User: Here are the target, a DUF1971 domain-containing protein from Alphaproteobacteria, and a 63-residue minibinder.

Target: MLNTFPNNLVRYSETSVFNEDTVPEGLQRNHKTKPGVWAKAVVTRGSIDYILEDTPEDVLRVDAGNFALIEPEVPHHVRVTGEVTFQLEFYRAQNT

Starting binder: MSEEEEKDLFNAFNKLVETFKRLVKILKKRGKELSDGEYRMLMMMAEMMAEMMEEMLRMLMEE

Modelled complex:
Amino acid sequence: MLNTFPNNLVRYSETSVFNEDTVPEGLQRNHKTKPGVWAKAVVTRGSIDYILEDTPEDVLRVDAGNFALIEPEVPHHVRVTGEVTFQLEFYRAQNT
Amino acid sequence: MSEEEEKDLFNAFNKLVETFKRLVKILKKRGKELSDGEYRMLMMMAEMMAEMMEEMLRMLMEE
Repeated sequence: MLNTFPNNLVRYSETSVFNEDTVPEGLQRNHKTKPGVWAKAVVTRGSIDYILEDTPEDVLRVDAGNFALIEPEVPHHVRVTGEVTFQLEFYRAQNT
Repeated sequence: MSEEEEKDLFNAFNKLVETFKRLVKILKKRGKELSDGEYRMLMMMAEMMAEMMEEMLRMLMEE
């Protein structure tokens, strides 16, 4: 359910797929994206927890086949507790 | 950073991630077949690669 994802965004890059052994630790610590940069954490096997730093008690578990929407400049982190496969897709407004 | 430079950095980051995955597999699957010196060297290389991945991702995601 994408309630805030603007219609004018285009995917400009994506990471290689991470697993539980290769997830960068920075994704699992408080961080945020640059202004104007949206991302999707797309899960293809297992699950991740997506946690907003302002409401850390509200854990969003993202299962395979689903994604977490990452809004620009919003502090968050990912938590990996088991076997997982996921990657990041990055989006921004297309310049014309 | 220009869009071209950004794309080049993403590409380099992704290649580093793929190489890191291979190194992790070697350490997990064949670690017992390595000499102590070989194992320590590869672990040090893996740590360095993880640090490089962290910095590159920070440059790509954060200000």

Where do they meet?

Model: The binder's first helix runs from target Tyr12 and Arg92 along the Thr15–Thr22 loop. Its second helix meets target Pro24–Arg29, His31, Lys34 and Phe90. All structures and changes in binding here are predicted, not measured. Each variant builds on the working design, the best so far.

User: Do E6S and M61G sacrifice binding strength?

Model: Yes, predicted strength falls sharply. Binder Ser6 loses glutamate's salt bridge to target Arg92. Gly61 keeps a backbone hydrogen bond to target Lys34 but has no side chain to cover Leu27, His31 and Phe90. Either loss could be responsible.

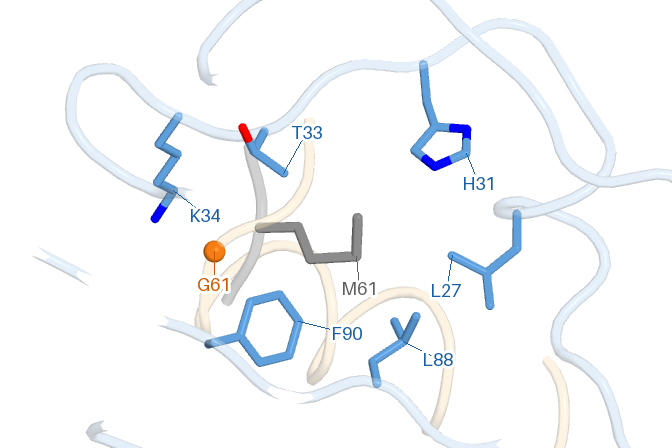
M61G near target Leu27, His31 and Phe90, with the old side chain gray, the new orange and target residues blue. These views use one predicted model apiece and draw its polar contacts as dashes; some don't hold up in repeat predictions, and the text doesn't count them.

User: Before I order M1I with V17M, do they hurt binding?

Model: Yes, predicted binding suffers badly. Binder residue 1 hardly engages the target either way, while Met17 keeps valine's contacts with target Ser16 and Phe18 and adds Pro24. Binder Glu6 leaves target Tyr12, but the contacts don't explain so large a drop.

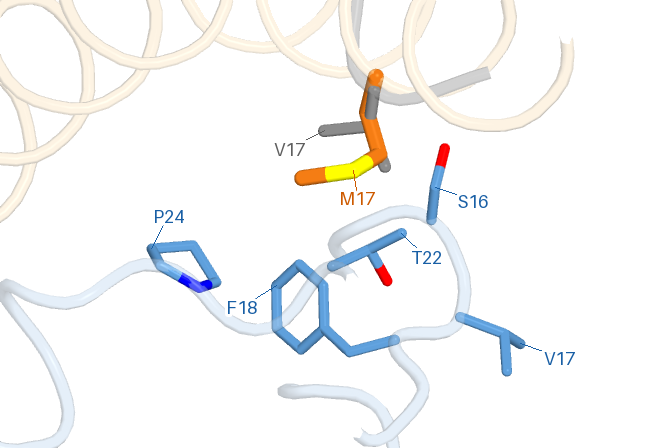
V17M near target Ser16, Phe18 and Pro24.

User: Predict the effect of F13L and L60N on complex formation.

Model: It is predicted to be disfavoured. In the binder's first helix, Leu13 loses the aromatic ring's contacts with target Thr15 and Phe18. In the second, Asn60 gains hydrogen bonds to target Tyr12 and Lys34, but the binder shifts, loosening its hold on Ser16.

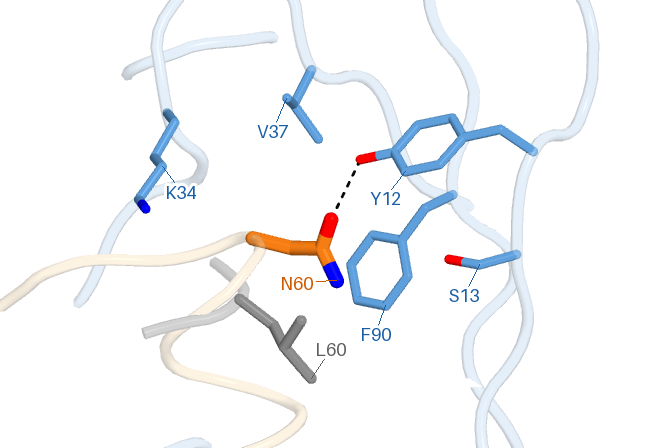
L60N near target Tyr12, Lys34 and Phe90.

User: Do F10M and E54D cost strength?

Model: No, predicted strength improves. Flexible binder Met10 keeps target Phe90 and trades Ser13 for Glu14 and Thr15. The shorter Asp54 still hydrogen-bonds to the backbone of target Glu25 and Gly26, though the Arg29 salt bridge goes. Both mutations enter the working design.

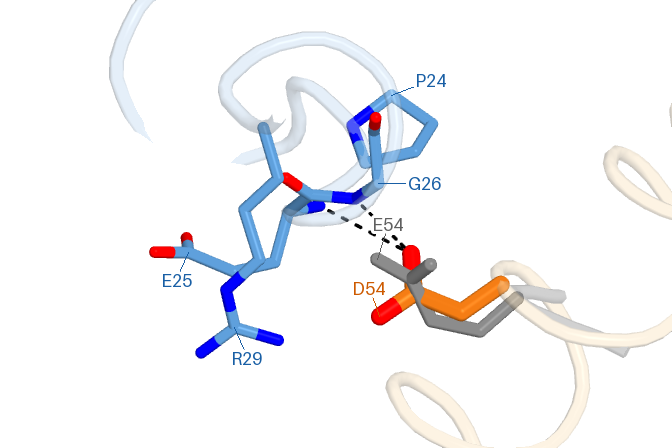
E54D near target Glu25, Gly26 and Arg29.

User: Would ordering M61V with E63Q hurt binding?

Model: No, the pair is predicted to help. Binder Val61 gives up target Leu27 and His31 but retains Phe90 and the Lys34 backbone bond. Terminal Gln63 gains a backbone bond to target Lys32, and removing its side-chain charge may ease repulsion from target Glu73. Both carry forward.

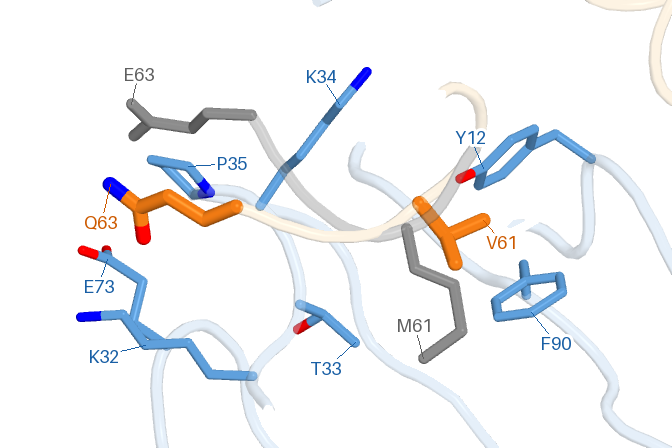
M61V and E63Q near target Lys32, Lys34, Glu73 and Phe90.

User: What do M10V and L57V do to complex formation?

Model: They are predicted to disfavour it. Both shorten a hydrophobic side chain: binder Val10 no longer reaches target Phe90, and Val57 keeps target Pro24 but exchanges Leu27 for Gly26.

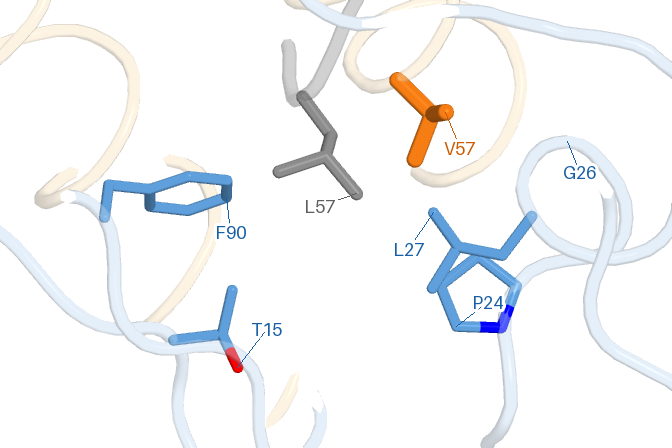
L57V near target Pro24, Gly26 and Leu27.

User: Is strength sacrificed with N14I and E62W?

Model: No, predicted strength is preserved. Binder Ile14 loses asparagine's hydrogen bonds to target Glu14 and Ser16. Trp62 spreads beyond target His31 onto Leu27, Thr33, Leu88 and Phe90, perhaps compensating. The working design stays.

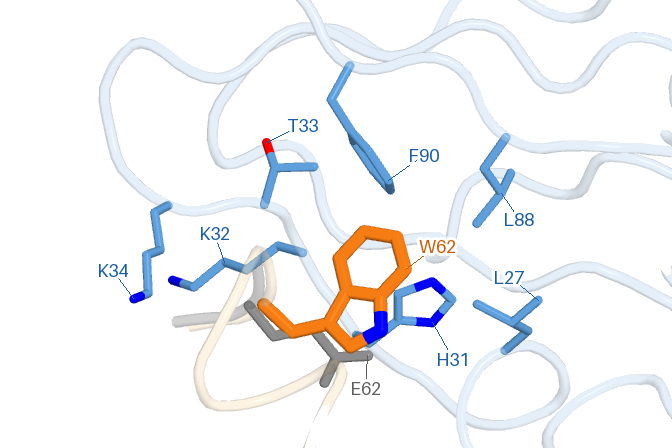
E62W near target Leu27, His31, Thr33, Leu88 and Phe90.

User: Before V17T and D54T go on my order sheet, do they hurt?

Model: No, they are essentially neutral in the prediction, and neither is kept. Binder Thr17 holds target Phe18 but drops Ser16. Thr54 preserves the hydrogen bonds to the target's Glu25–Gly26 backbone, suggesting that charge is dispensable here.

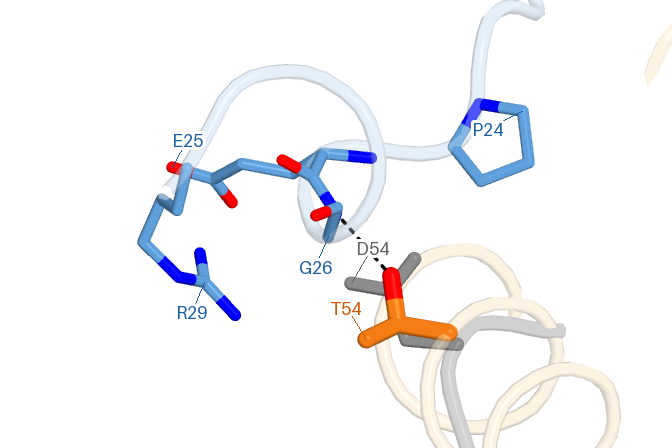
D54T near target Glu25 and Gly26.

User: Predict complex formation with K28T and Q63E.

Model: It is expected to be less favourable. Binder Thr28 loses lysine's salt bridge to target Asp21. Glu63 loses the backbone bond to target Lys32 and brings negative charge near Glu73. Both plausibly worsen the charge match.

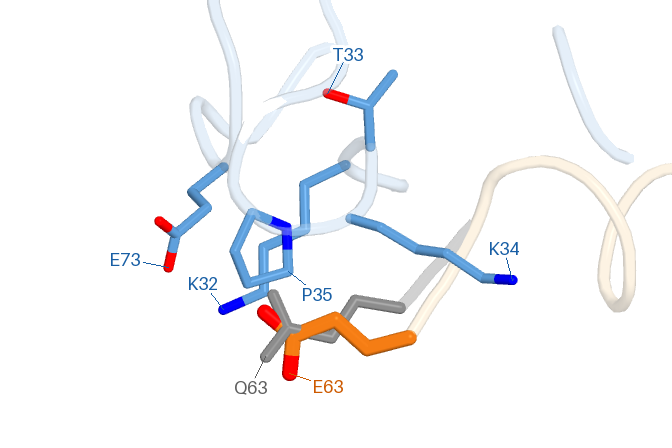
Q63E near target Lys32, Pro35 and Glu73.

User: Do F20L and L57V sacrifice strength?

Model: No, computed strength holds, so the working design stays. Binder Leu20 still rests against target Thr22, and Val57 again swaps target Leu27 for Gly26. This suggests M10V was the costlier mutation in the earlier pairing.

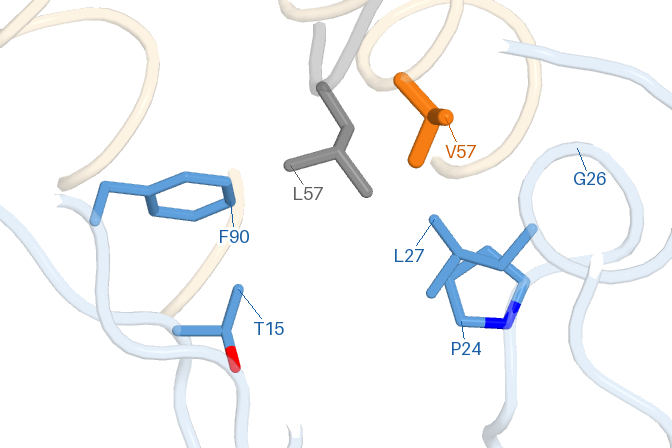
L57V near target Pro24, Gly26 and Leu27.

User: If I order M10L with L60E, does binding suffer?

Model: Yes, it is predicted to weaken. Binder Leu10 moves from target Phe90 to Ser13. Glu60 hydrogen-bonds to target Tyr12 and takes over the Phe90 contact and Lys34 backbone bond from binder Val61, so its apparent gains are partly replacements.

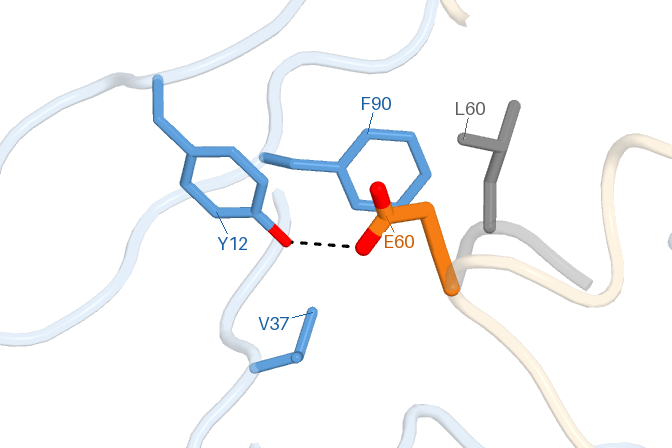
L60E near target Tyr12 and Phe90.

User: How do D54M and V61L affect complex formation?

Model: It is predicted to be strongly disfavoured. Binder Met54 cannot reproduce aspartate's hydrogen bonds to the target's Glu25–Gly26 backbone. The larger Leu61 adds target His31, but binder residues 59 and 63 lose their bonds to target Lys34 and Lys32.

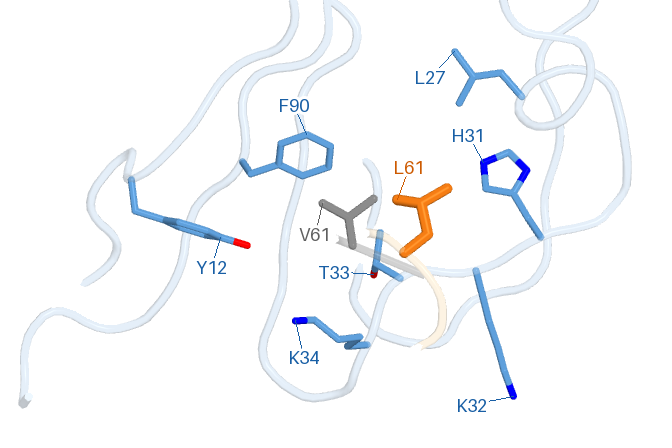
V61L near target His31, Lys34 and Phe90.

User: Do M10Y and Q63W give up strength?

Model: Yes, predicted strength declines. Binder Tyr10 keeps target Phe90 and adds Ser13 and a hydrogen bond to Tyr12. Trp63 keeps the target Lys32 bond and adds Lys34 and Pro35. These added contacts leave the decline unexplained.

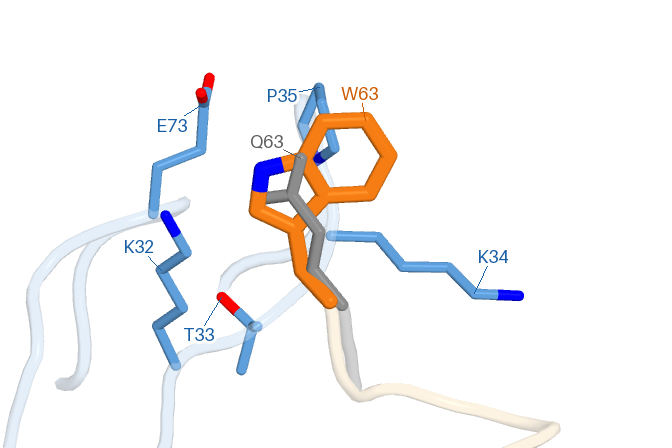
Q63W near target Lys32, Lys34 and Pro35.

User: Before ordering E6D with E62P, should I expect harm?

Model: Yes, a large predicted loss. Binder Asp6 keeps the charge but seems too short to reach target Arg92. Pro62 leaves target His31, and binder residues 59, 61 and 63 lose their backbone bonds to the target, possibly because proline constrains the tail.

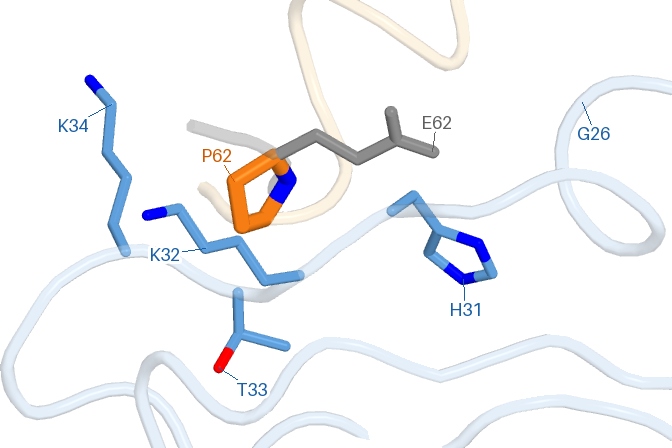
E62P near target His31, Lys32 and Lys34.

User: Predict the outcome of F20A and D54E for the complex.

Model: Its formation is predicted to be about unaffected. Binder Ala20 only grazes target Thr22, while Glu54 keeps its bonds to the target backbone and regains the Arg29 salt bridge. The effects may be small or may cancel. Neither is kept.

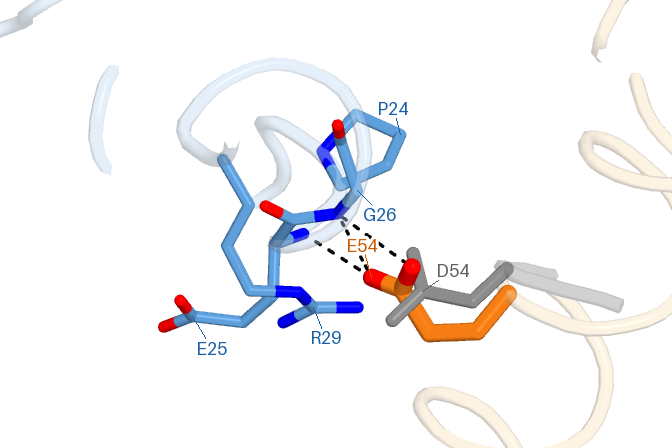
D54E near target Glu25, Gly26 and Arg29.

User: Do D54H and V61M sacrifice strength?

Model: Yes, heavily, in the prediction. Binder His54 bonds to target Gly26 but loses Glu25. Met61 regains target Leu27 and His31, while binder Gln63 loses target Lys32. As with D54M and V61L, either position could account for the drop.

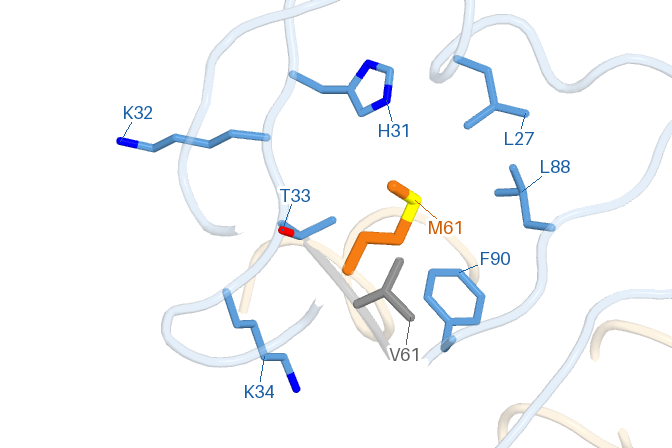
V61M near target Leu27, His31 and Phe90.

User: Would V24T with E62L hurt binding if I order it?

Model: No, it is predicted to help. Binder Thr24 stays against target Asp21, where a polar group may be welcome. Leu62 extends from target His31 to Thr33, and binder Val61 gains target Val37, suggesting a snugger tail, although Asp54 loses target Glu25. Both join the working design.

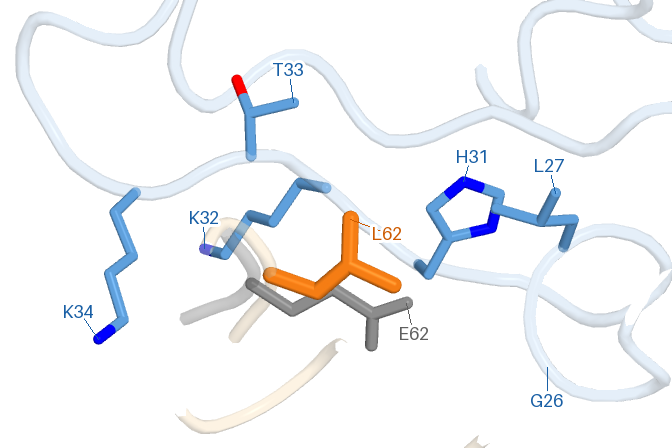
E62L near target His31 and Thr33.

User: What is predicted for the complex with L57H and L60N?

Model: Formation is expected to be strongly disfavoured. Binder His57 abandons hydrophobic target Pro24 and Leu27 for Gly26 and His31. Asn60, previously a leucine that skimmed target Lys34, now lies against it, but binder residues 59 and 61 lose their backbone bonds there.

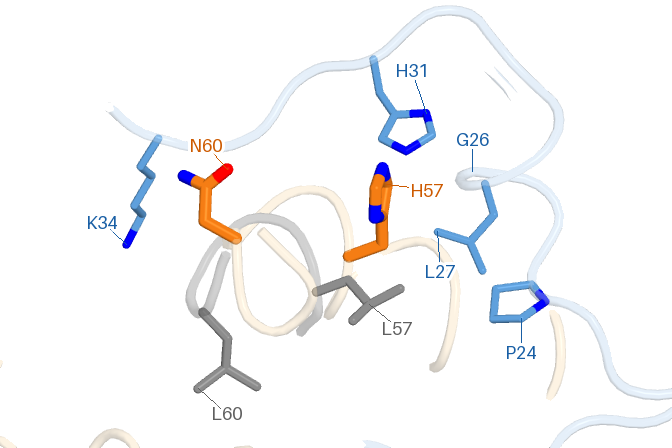
L57H and L60N near target Pro24, Leu27, His31 and Lys34.

User: Which design is best overall?

Model: The one carrying F10M, V24T, E54D, M61V, E62L and E63Q, which is predicted to bind far better than the start.

Final binder: MSEEEEKDLMNAFNKLVETFKRLTKILKKRGKELSDGEYRMLMMMAEMMAEMMDEMLRMLVLQ

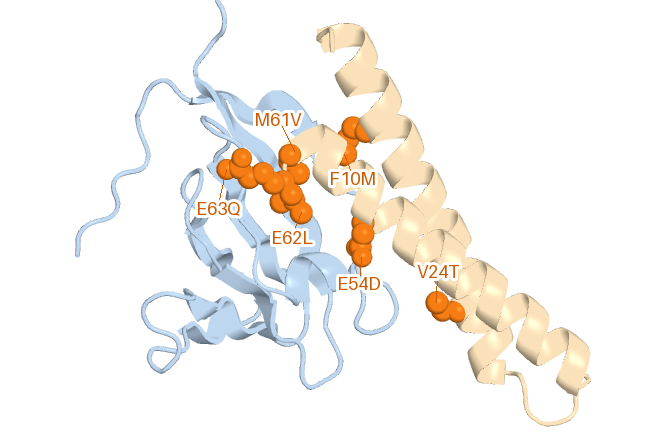
The final complex, with the target pale blue, the binder pale orange and side chains changed from the start as orange spheres.

User: What does this target want from a binder?

Model: Mutations come in pairs, so individual preferences are inferences. In the binder's first helix, the predictions favour Glu6 and Lys28 for salt bridges to target Arg92 and Asp21, Met10 against target Phe90, and aromatic Phe13 with compact Val17 against target Phe18. Binder Asn14 hydrogen-bonds to the target backbone but is replaceable alongside Trp62, and position 20 appears tolerant.

In the second helix and tail, they favour Asp, Glu or Thr at binder position 54 to bond to the target backbone around Gly26, and an aliphatic residue at 57 against target Pro24. Binder Val61, Leu62 and uncharged Gln63 complete a tail that hydrogen-bonds along target Lys32–Lys34.

They argue against shortening binder Glu6 or Lys28, and against Met or His at 54, His at 57, Asn or Glu at 60, Gly at 61 and Pro at 62. Extra contacts alone do not ensure better predicted binding.